Shaping a nanobody against a VaFE repeat protein

The target is a VaFE repeat-containing surface-anchored protein from Actinomycetes, or possibly one domain of it. The site is a patch of beta strands bearing hydrophobic and polar side chains, bordered by loops with several charged residues.

Target sequence: MTSKKVEPKNPVIKTKASLDGDQVKAGAKVVDTVSYEDLIPGKEYTLSAQLINKADESVVGEGSAKFTPEQASGSTKVEIVVNDSVKGVVESAVAFETLTSAVVDKDGNEVSEETKIA

Starting nanobody: QVQLVESGGGSAQPGGSLRLSCAVSGSLSNIFRMGWFRQAPGKQRELVARIFSPDGFINYADSVKGRFTISRDNGWNTVYLQSNSLKPEDSAVYYCNVRDFLRTFSDYYDYWGQGTQVTVSS

In silico complex, binder last:
Amino acid sequence: MTSKKVEPKNPVIKTKASLDGDQVKAGAKVVDTVSYEDLIPGKEYTLSAQLINKADESVVGEGSAKFTPEQASGSTKVEIVVNDSVKGVVESAVAFETLTSAVVDKDGNEVSEETKIA
Amino acid sequence: QVQLVESGGGSAQPGGSLRLSCAVSGSLSNIFRMGWFRQAPGKQRELVARIFSPDGFINYADSVKGRFTISRDNGWNTVYLQSNSLKPEDSAVYYCNVRDFLRTFSDYYDYWGQGTQVTVSS
């Protein structure tokens, strides 16, 4: 019986999600394009985004998207909706994205619960 | 077993300078931002400066703008605070802080160093 050591993968997601205050008001919808590298083709991933007010680090919007990449590198989109409770405009915000999967870890091992990828 | 270790504190004269460093070790998941906070005796801990990882944006407290500069290395292993034109009011314990998002997107953890004392003579 032989076993092989799986080489570690370095999944990376990249985005530019700094937003001006005019775009960040109650009910606004912002589409963010997120590039990725070193994902496992054919496996489902969840991209989650939180829009954060930089003045106080409060979460002022959220979004998520599921996708199944056909290649290890590519891009996908997530729609972020600004909370209805936001008053006026948020002068300066940043989107913070994370990537998870309920089927695979970063190295390609099967998992049975939502697992952080990047 | 993330550890933050501050260094560079000490005594200074008014108008002097100190450079604080914070060495970060251990495995962090998703660093959202690093920052420096300070606490004088009898006062609440207050933000001094922070830098956000997604876009590199920097906040400074109004009381330190133009005098202090936050920076970091490319790997987020060290964060610095260059503290110029020091005033007696800057005397405090200075803490390094890292906000890290953990296994899920709804959870974060703040890691704190043990602090380094800055004392500016009056």

Residues are numbered sequentially along each chain, not by an antibody scheme. Every structure and outcome here is computed, and nothing has been measured.

At the start, the nanobody's F32, P54 and F101 lie against target F96, while its R33, R50 and R99 form salt bridges with target E57. Each mutant is made from, and compared with, the best design so far, called the working design.

The first mutant, R99H in CDR3, is predicted to bind far worse. The arginine pairs with target E57, whereas the histidine version has no reliable bound pose. Histidine is shorter and mostly neutral, so it probably cannot sustain that salt bridge.

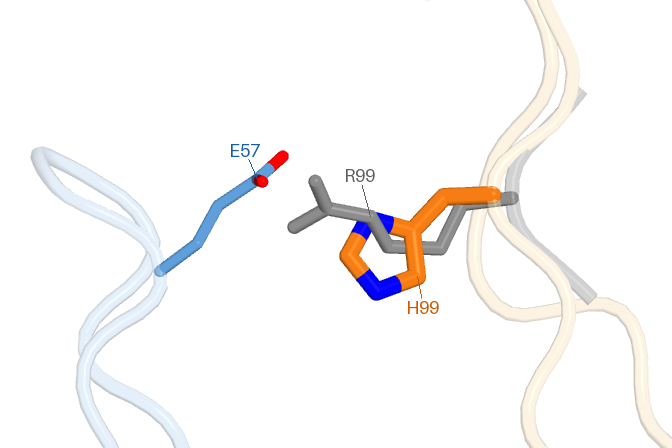
R99H beside target E57, with the old side chain gray, the new one orange and the target residue blue. Throughout, dashed lines are the polar contacts of just the one model drawn; only those that persist from model to model count as bonds in the text.

Together, F32L, S53L, D55P and F105Y score far below the working design. No convincing complex emerges. Proline cannot reproduce D55's salt bridge to target K54 or its hydrogen bond to target S18, though any of the swaps could contribute.

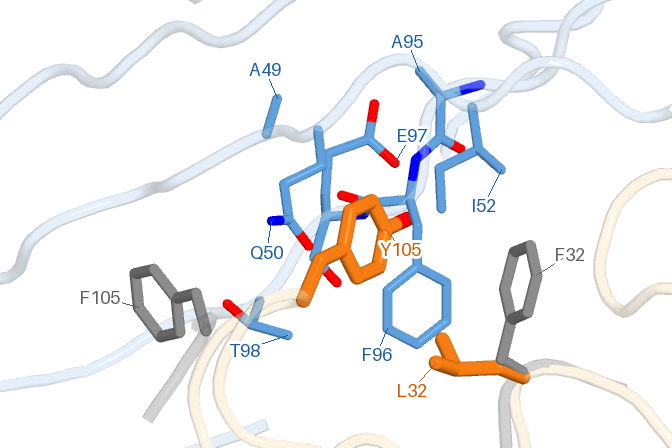
F105Y and F32L overlaid on the earlier pose, near target Q50, I52 and F96.

Pairing D55Q with R103S underperforms badly in silico, leaving the pose uncertain. Nanobody R103 has no stable contact at this stage, so the likelier cost is losing the CDR2 negative charge that faces target K54.

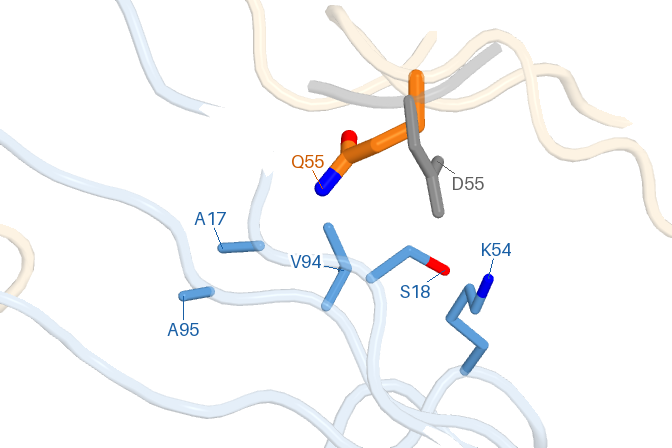
D55Q overlaid on the earlier pose, near target S18, K54 and V94.

A mutant carrying I31V, R33W, F52H and F57Y is predicted to bind much worse and cannot be placed reliably. It removes an arginine partner of target E57 and alters the rings resting on target K54, effects that cannot be separated here.

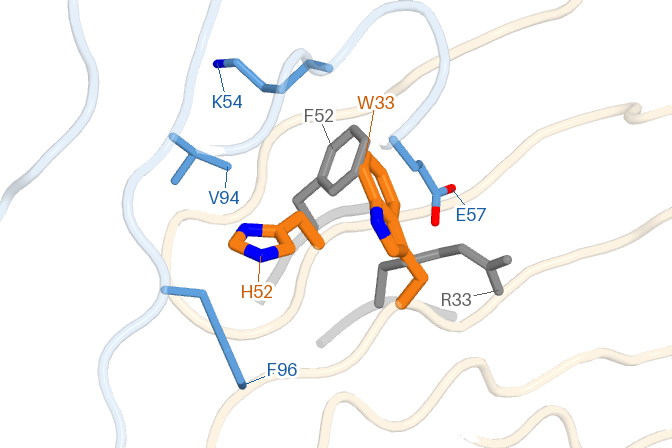
F52H and R33W overlaid on the earlier pose, near target K54 and E57.

N59R, in CDR2, scores below the working design. The asparagine only grazes target K54, and the mutant has no dependable pose. An arginine there may be repelled by the lysine's like charge.

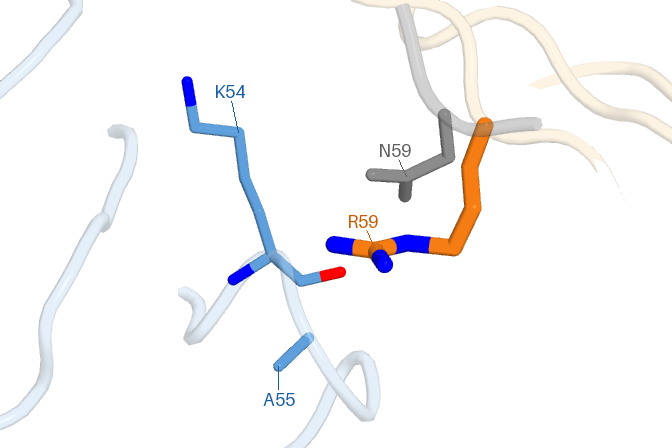
N59R beside target K54 and A55.

Combining F32W with N59R underperforms by a wide margin in silico, with no clear binding mode. Nanobody F32 nestles among target I52, E57, V94 and F96. Since the drop exceeds that of N59R alone, the larger tryptophan probably fits this space poorly.

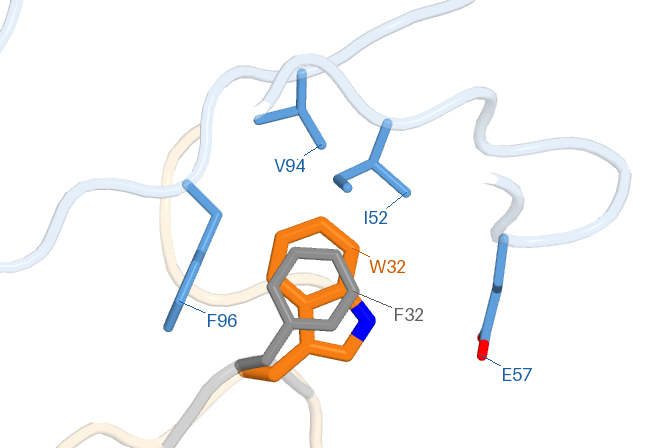
F32W among target I52, E57, V94 and F96.

With S29T, F52V, S53Y and F105V, predicted binding is far worse, and the complex is unresolved. Valine may cover target K54 and E57 less well than nanobody F52 does, and tyrosine adds bulk near target F96, but neither effect is isolated.

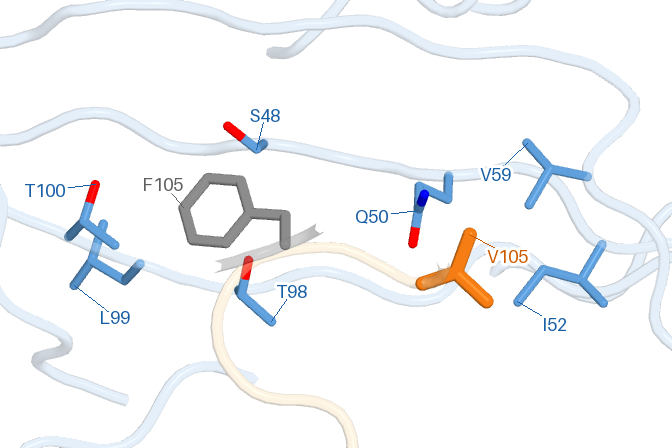
F105V overlaid on the earlier pose, near target Q50, T98 and T100.

T104R plus Y108F, both in CDR3, strongly outperforms in silico and becomes the working design. Position 104 has no lasting contact before or after. Nor does Y108, but F108 settles against target I52, plausibly because a ring without a hydroxyl suits that hydrophobic side chain. Elsewhere, nanobody N30 gains hydrogen bonds to target T98 and the E97 backbone, while D55 loses its bond to target S18. The contacts point toward F108, although neither swap is tested alone.

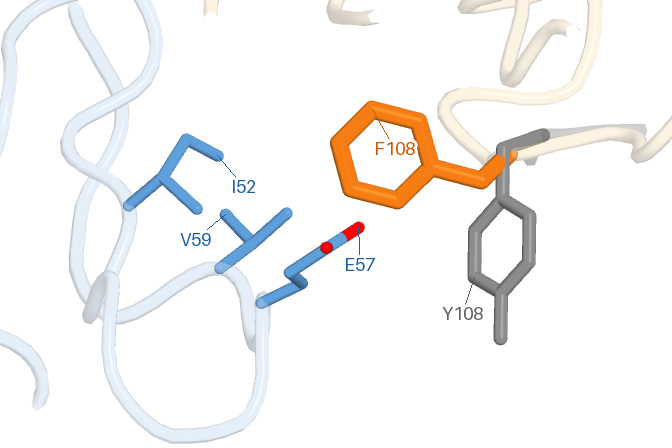
Y108F near target I52, E57 and V59, with the old binder overlaid on the new pose.

The set S29Y, R33Q, P54A and R103N scores far below this new working design and yields no trustworthy pose. Glutamine cannot keep R33's salt bridge to target E57, and alanine offers less surface than P54 to target V94 and F96. The other swaps also alter contacting residues, so the cause stays open.

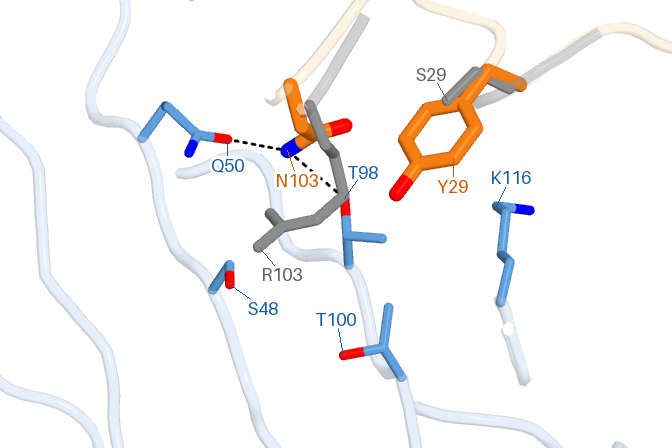
R103N and S29Y near target T98, T100 and K116.

On its own, F32W in CDR1 is predicted to bind worse. Tryptophan still touches target I52, V94 and F96 and adds a hydrogen bond to E57. However, nanobody N30 and R50 lose their bonds to the target backbone at E97 and K54, respectively, and nanobody F52 leaves target K54. The bigger ring seems to unsettle its neighbors.

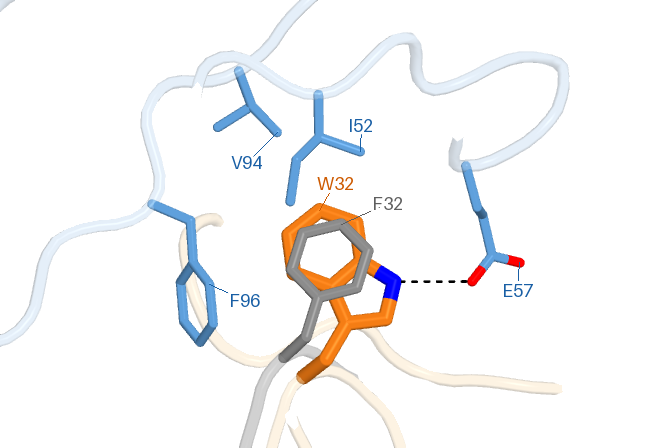
F32W beside target I52, E57, V94 and F96.

I31N, R33W, D55G and F101W together underperform heavily in silico. Without a credible pose the explanation is tentative, but this mutant gives up charged partners for both target E57 and K54, and enlarges the ring lying on target Q50 and F96.

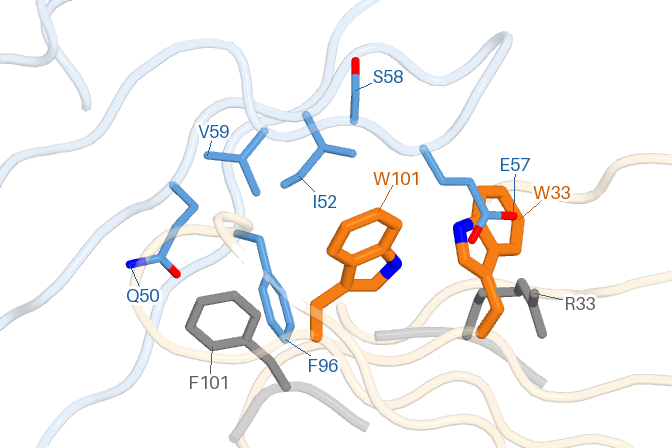
R33W and F101W overlaid on the earlier pose, near target Q50, E57 and F96.

P54Q with F101L scores far below the working design. Both positions keep their packing partners, and the glutamine adds a hydrogen bond to the backbone of target A95. The cost may lie elsewhere: nanobody N30 loses its bonds to target E97 and T98, and nanobody D55 slips off target V94.

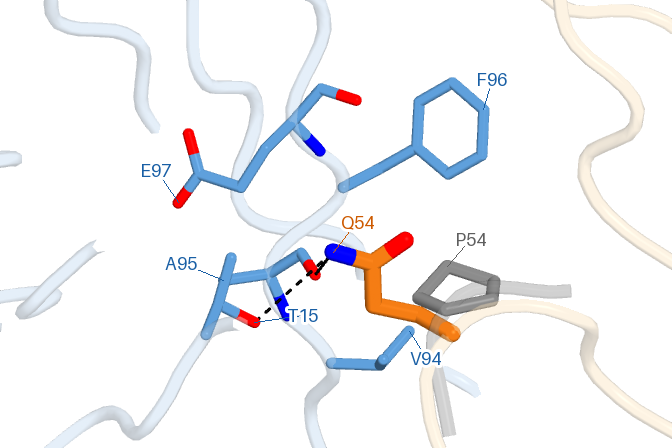
P54Q beside target V94, A95 and F96.

Predicted binding is much worse for F52Y, S53G, R99Y and F108A, and no well-defined complex appears. Losing R99's charge beside target E57 and F108's ring on target I52 are both plausible causes.

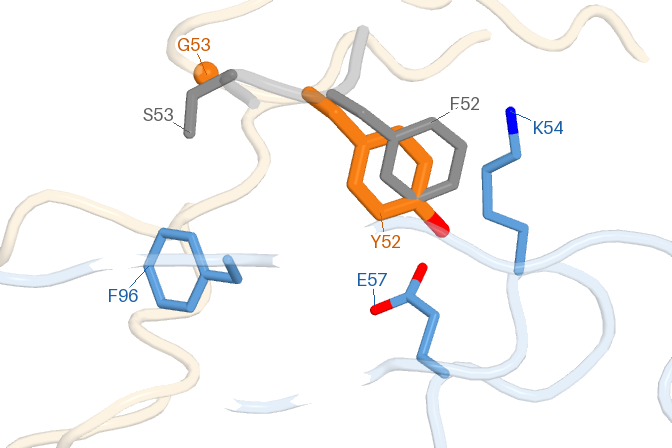
F52Y and S53G overlaid on the earlier pose, near target K54, E57 and F96.

The single swap D55A underperforms sharply in silico. Aspartate pairs with target K54 and leans on V94, whereas alanine touches target T15 instead. Nanobody F52 shifts from target K54 to V94, and N30 loses its bonds to target E97 and T98. The salt bridge appears to hold the interface in register, which fits the poor results of the mutants with proline, glutamine or glycine here.

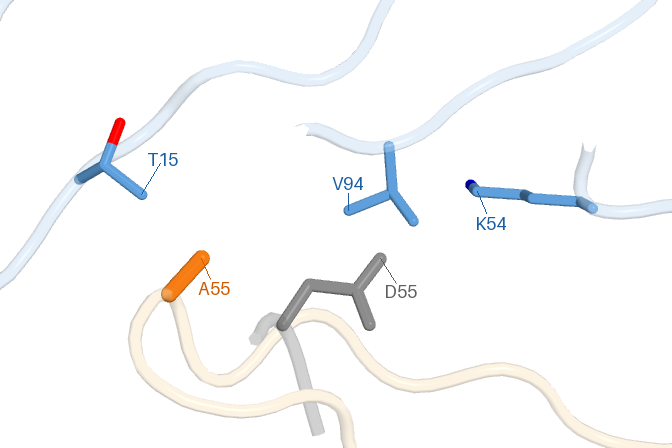
D55A near target T15, K54 and V94.

R103I, in CDR3, is predicted to bind better and is carried forward. By now the arginine rests on target T98 and T100. Isoleucine keeps both and also reaches target K116. A neutral, branched side chain probably suits the threonine methyl groups and the lysine's hydrocarbon stem, without bringing like charges together.

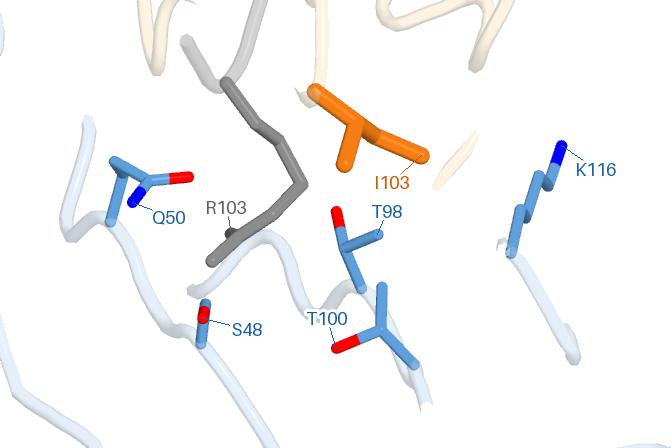
R103I beside target T98, T100 and K116.

F32L alone scores about level with the working design and is not kept. Leucine retains target I52 and F96 but lets go of E57 and V94, suggesting that this position can spare those contacts.

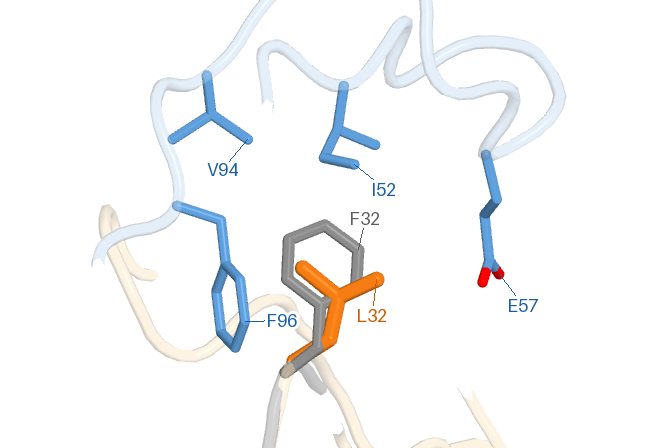
F32L among target I52, E57, V94 and F96.

F32L combined with P54R, F105R and S106R outperforms in silico, and all four swaps enter the working design. Nanobody R54 preserves proline's packing on target V94 and F96, while adding a salt bridge to target E97 and a hydrogen bond to its backbone. L32 now touches only target F96, and positions 105 and 106 make no persistent contact before or after. Nanobody F108 also picks up target Q50, while N30 loses a hydrogen bond to target K116. P54R is the most plausible contributor, but no mutant isolates it.

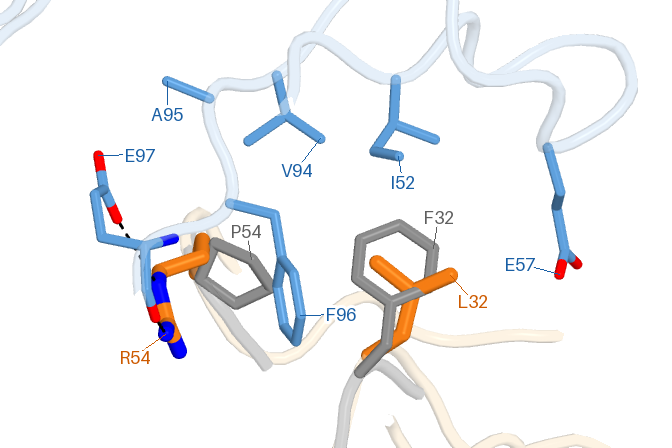
P54R and F32L near target I52, V94, F96 and E97.

N30D with R104Y is predicted to bind worse. Aspartate gains a salt bridge to target K116 but gives up asparagine's hydrogen bonds to target T98 and the E97 backbone, perhaps because it lacks the amide donor. Tyrosine loses the salt bridge that R104 has by now formed with target E113. Either loss could explain the drop.

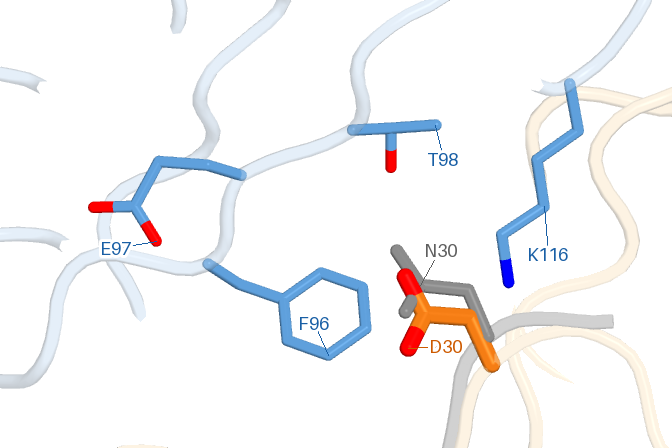
N30D beside target F96, E97, T98 and K116.

The best design overall carries F32L, P54R, R103I, T104R, F105R, S106R and Y108F. It is predicted to bind far better than the starting nanobody, with a confidently modelled interface.

Final sequence: QVQLVESGGGSAQPGGSLRLSCAVSGSLSNILRMGWFRQAPGKQRELVARIFSRDGFINYADSVKGRFTISRDNGWNTVYLQSNSLKPEDSAVYYCNVRDFLIRRRDFYDYWGQGTQVTVSS

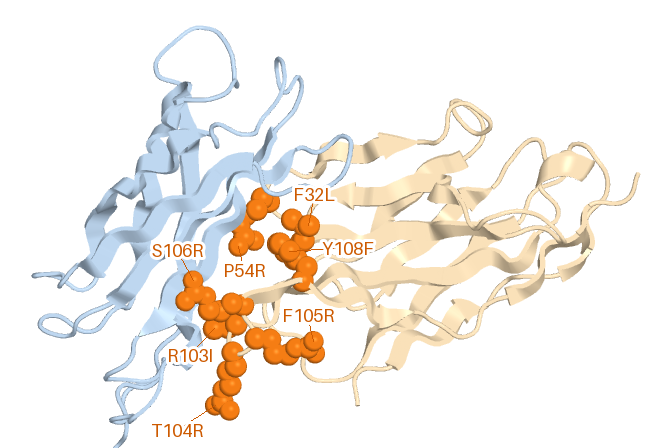
The whole final complex, with the target pale blue, the binder pale orange and side chains that differ from the start as orange spheres.

The predictions favor a binder that covers the target's strands with hydrophobic side chains and matches the charges around them. Nanobody L32, F101 and F108 gather on target F96, with F108 extending to I52 and Q50, while nanobody I103 covers target T98, T100 and K116. Position 32 accepts leucine or phenylalanine.

Around that patch, the favored pattern has arginines at nanobody positions 33, 50 and 99 facing target E57, and D55, flanked by F52 and F57, facing target K54. Single swaps support R99 and D55 most directly. Arginines at 54 and 104 meet target E97 and E113, and an asparagine at 30 hydrogen-bonds to the target strand, though their support comes from combined swaps.

The predictions argue against removing the charge at nanobody positions 55 or 99, placing tryptophan at 32, or putting arginine at 59. They also suggest caution with any swap that gains a local polar contact while the surrounding hydrogen bonds come undone.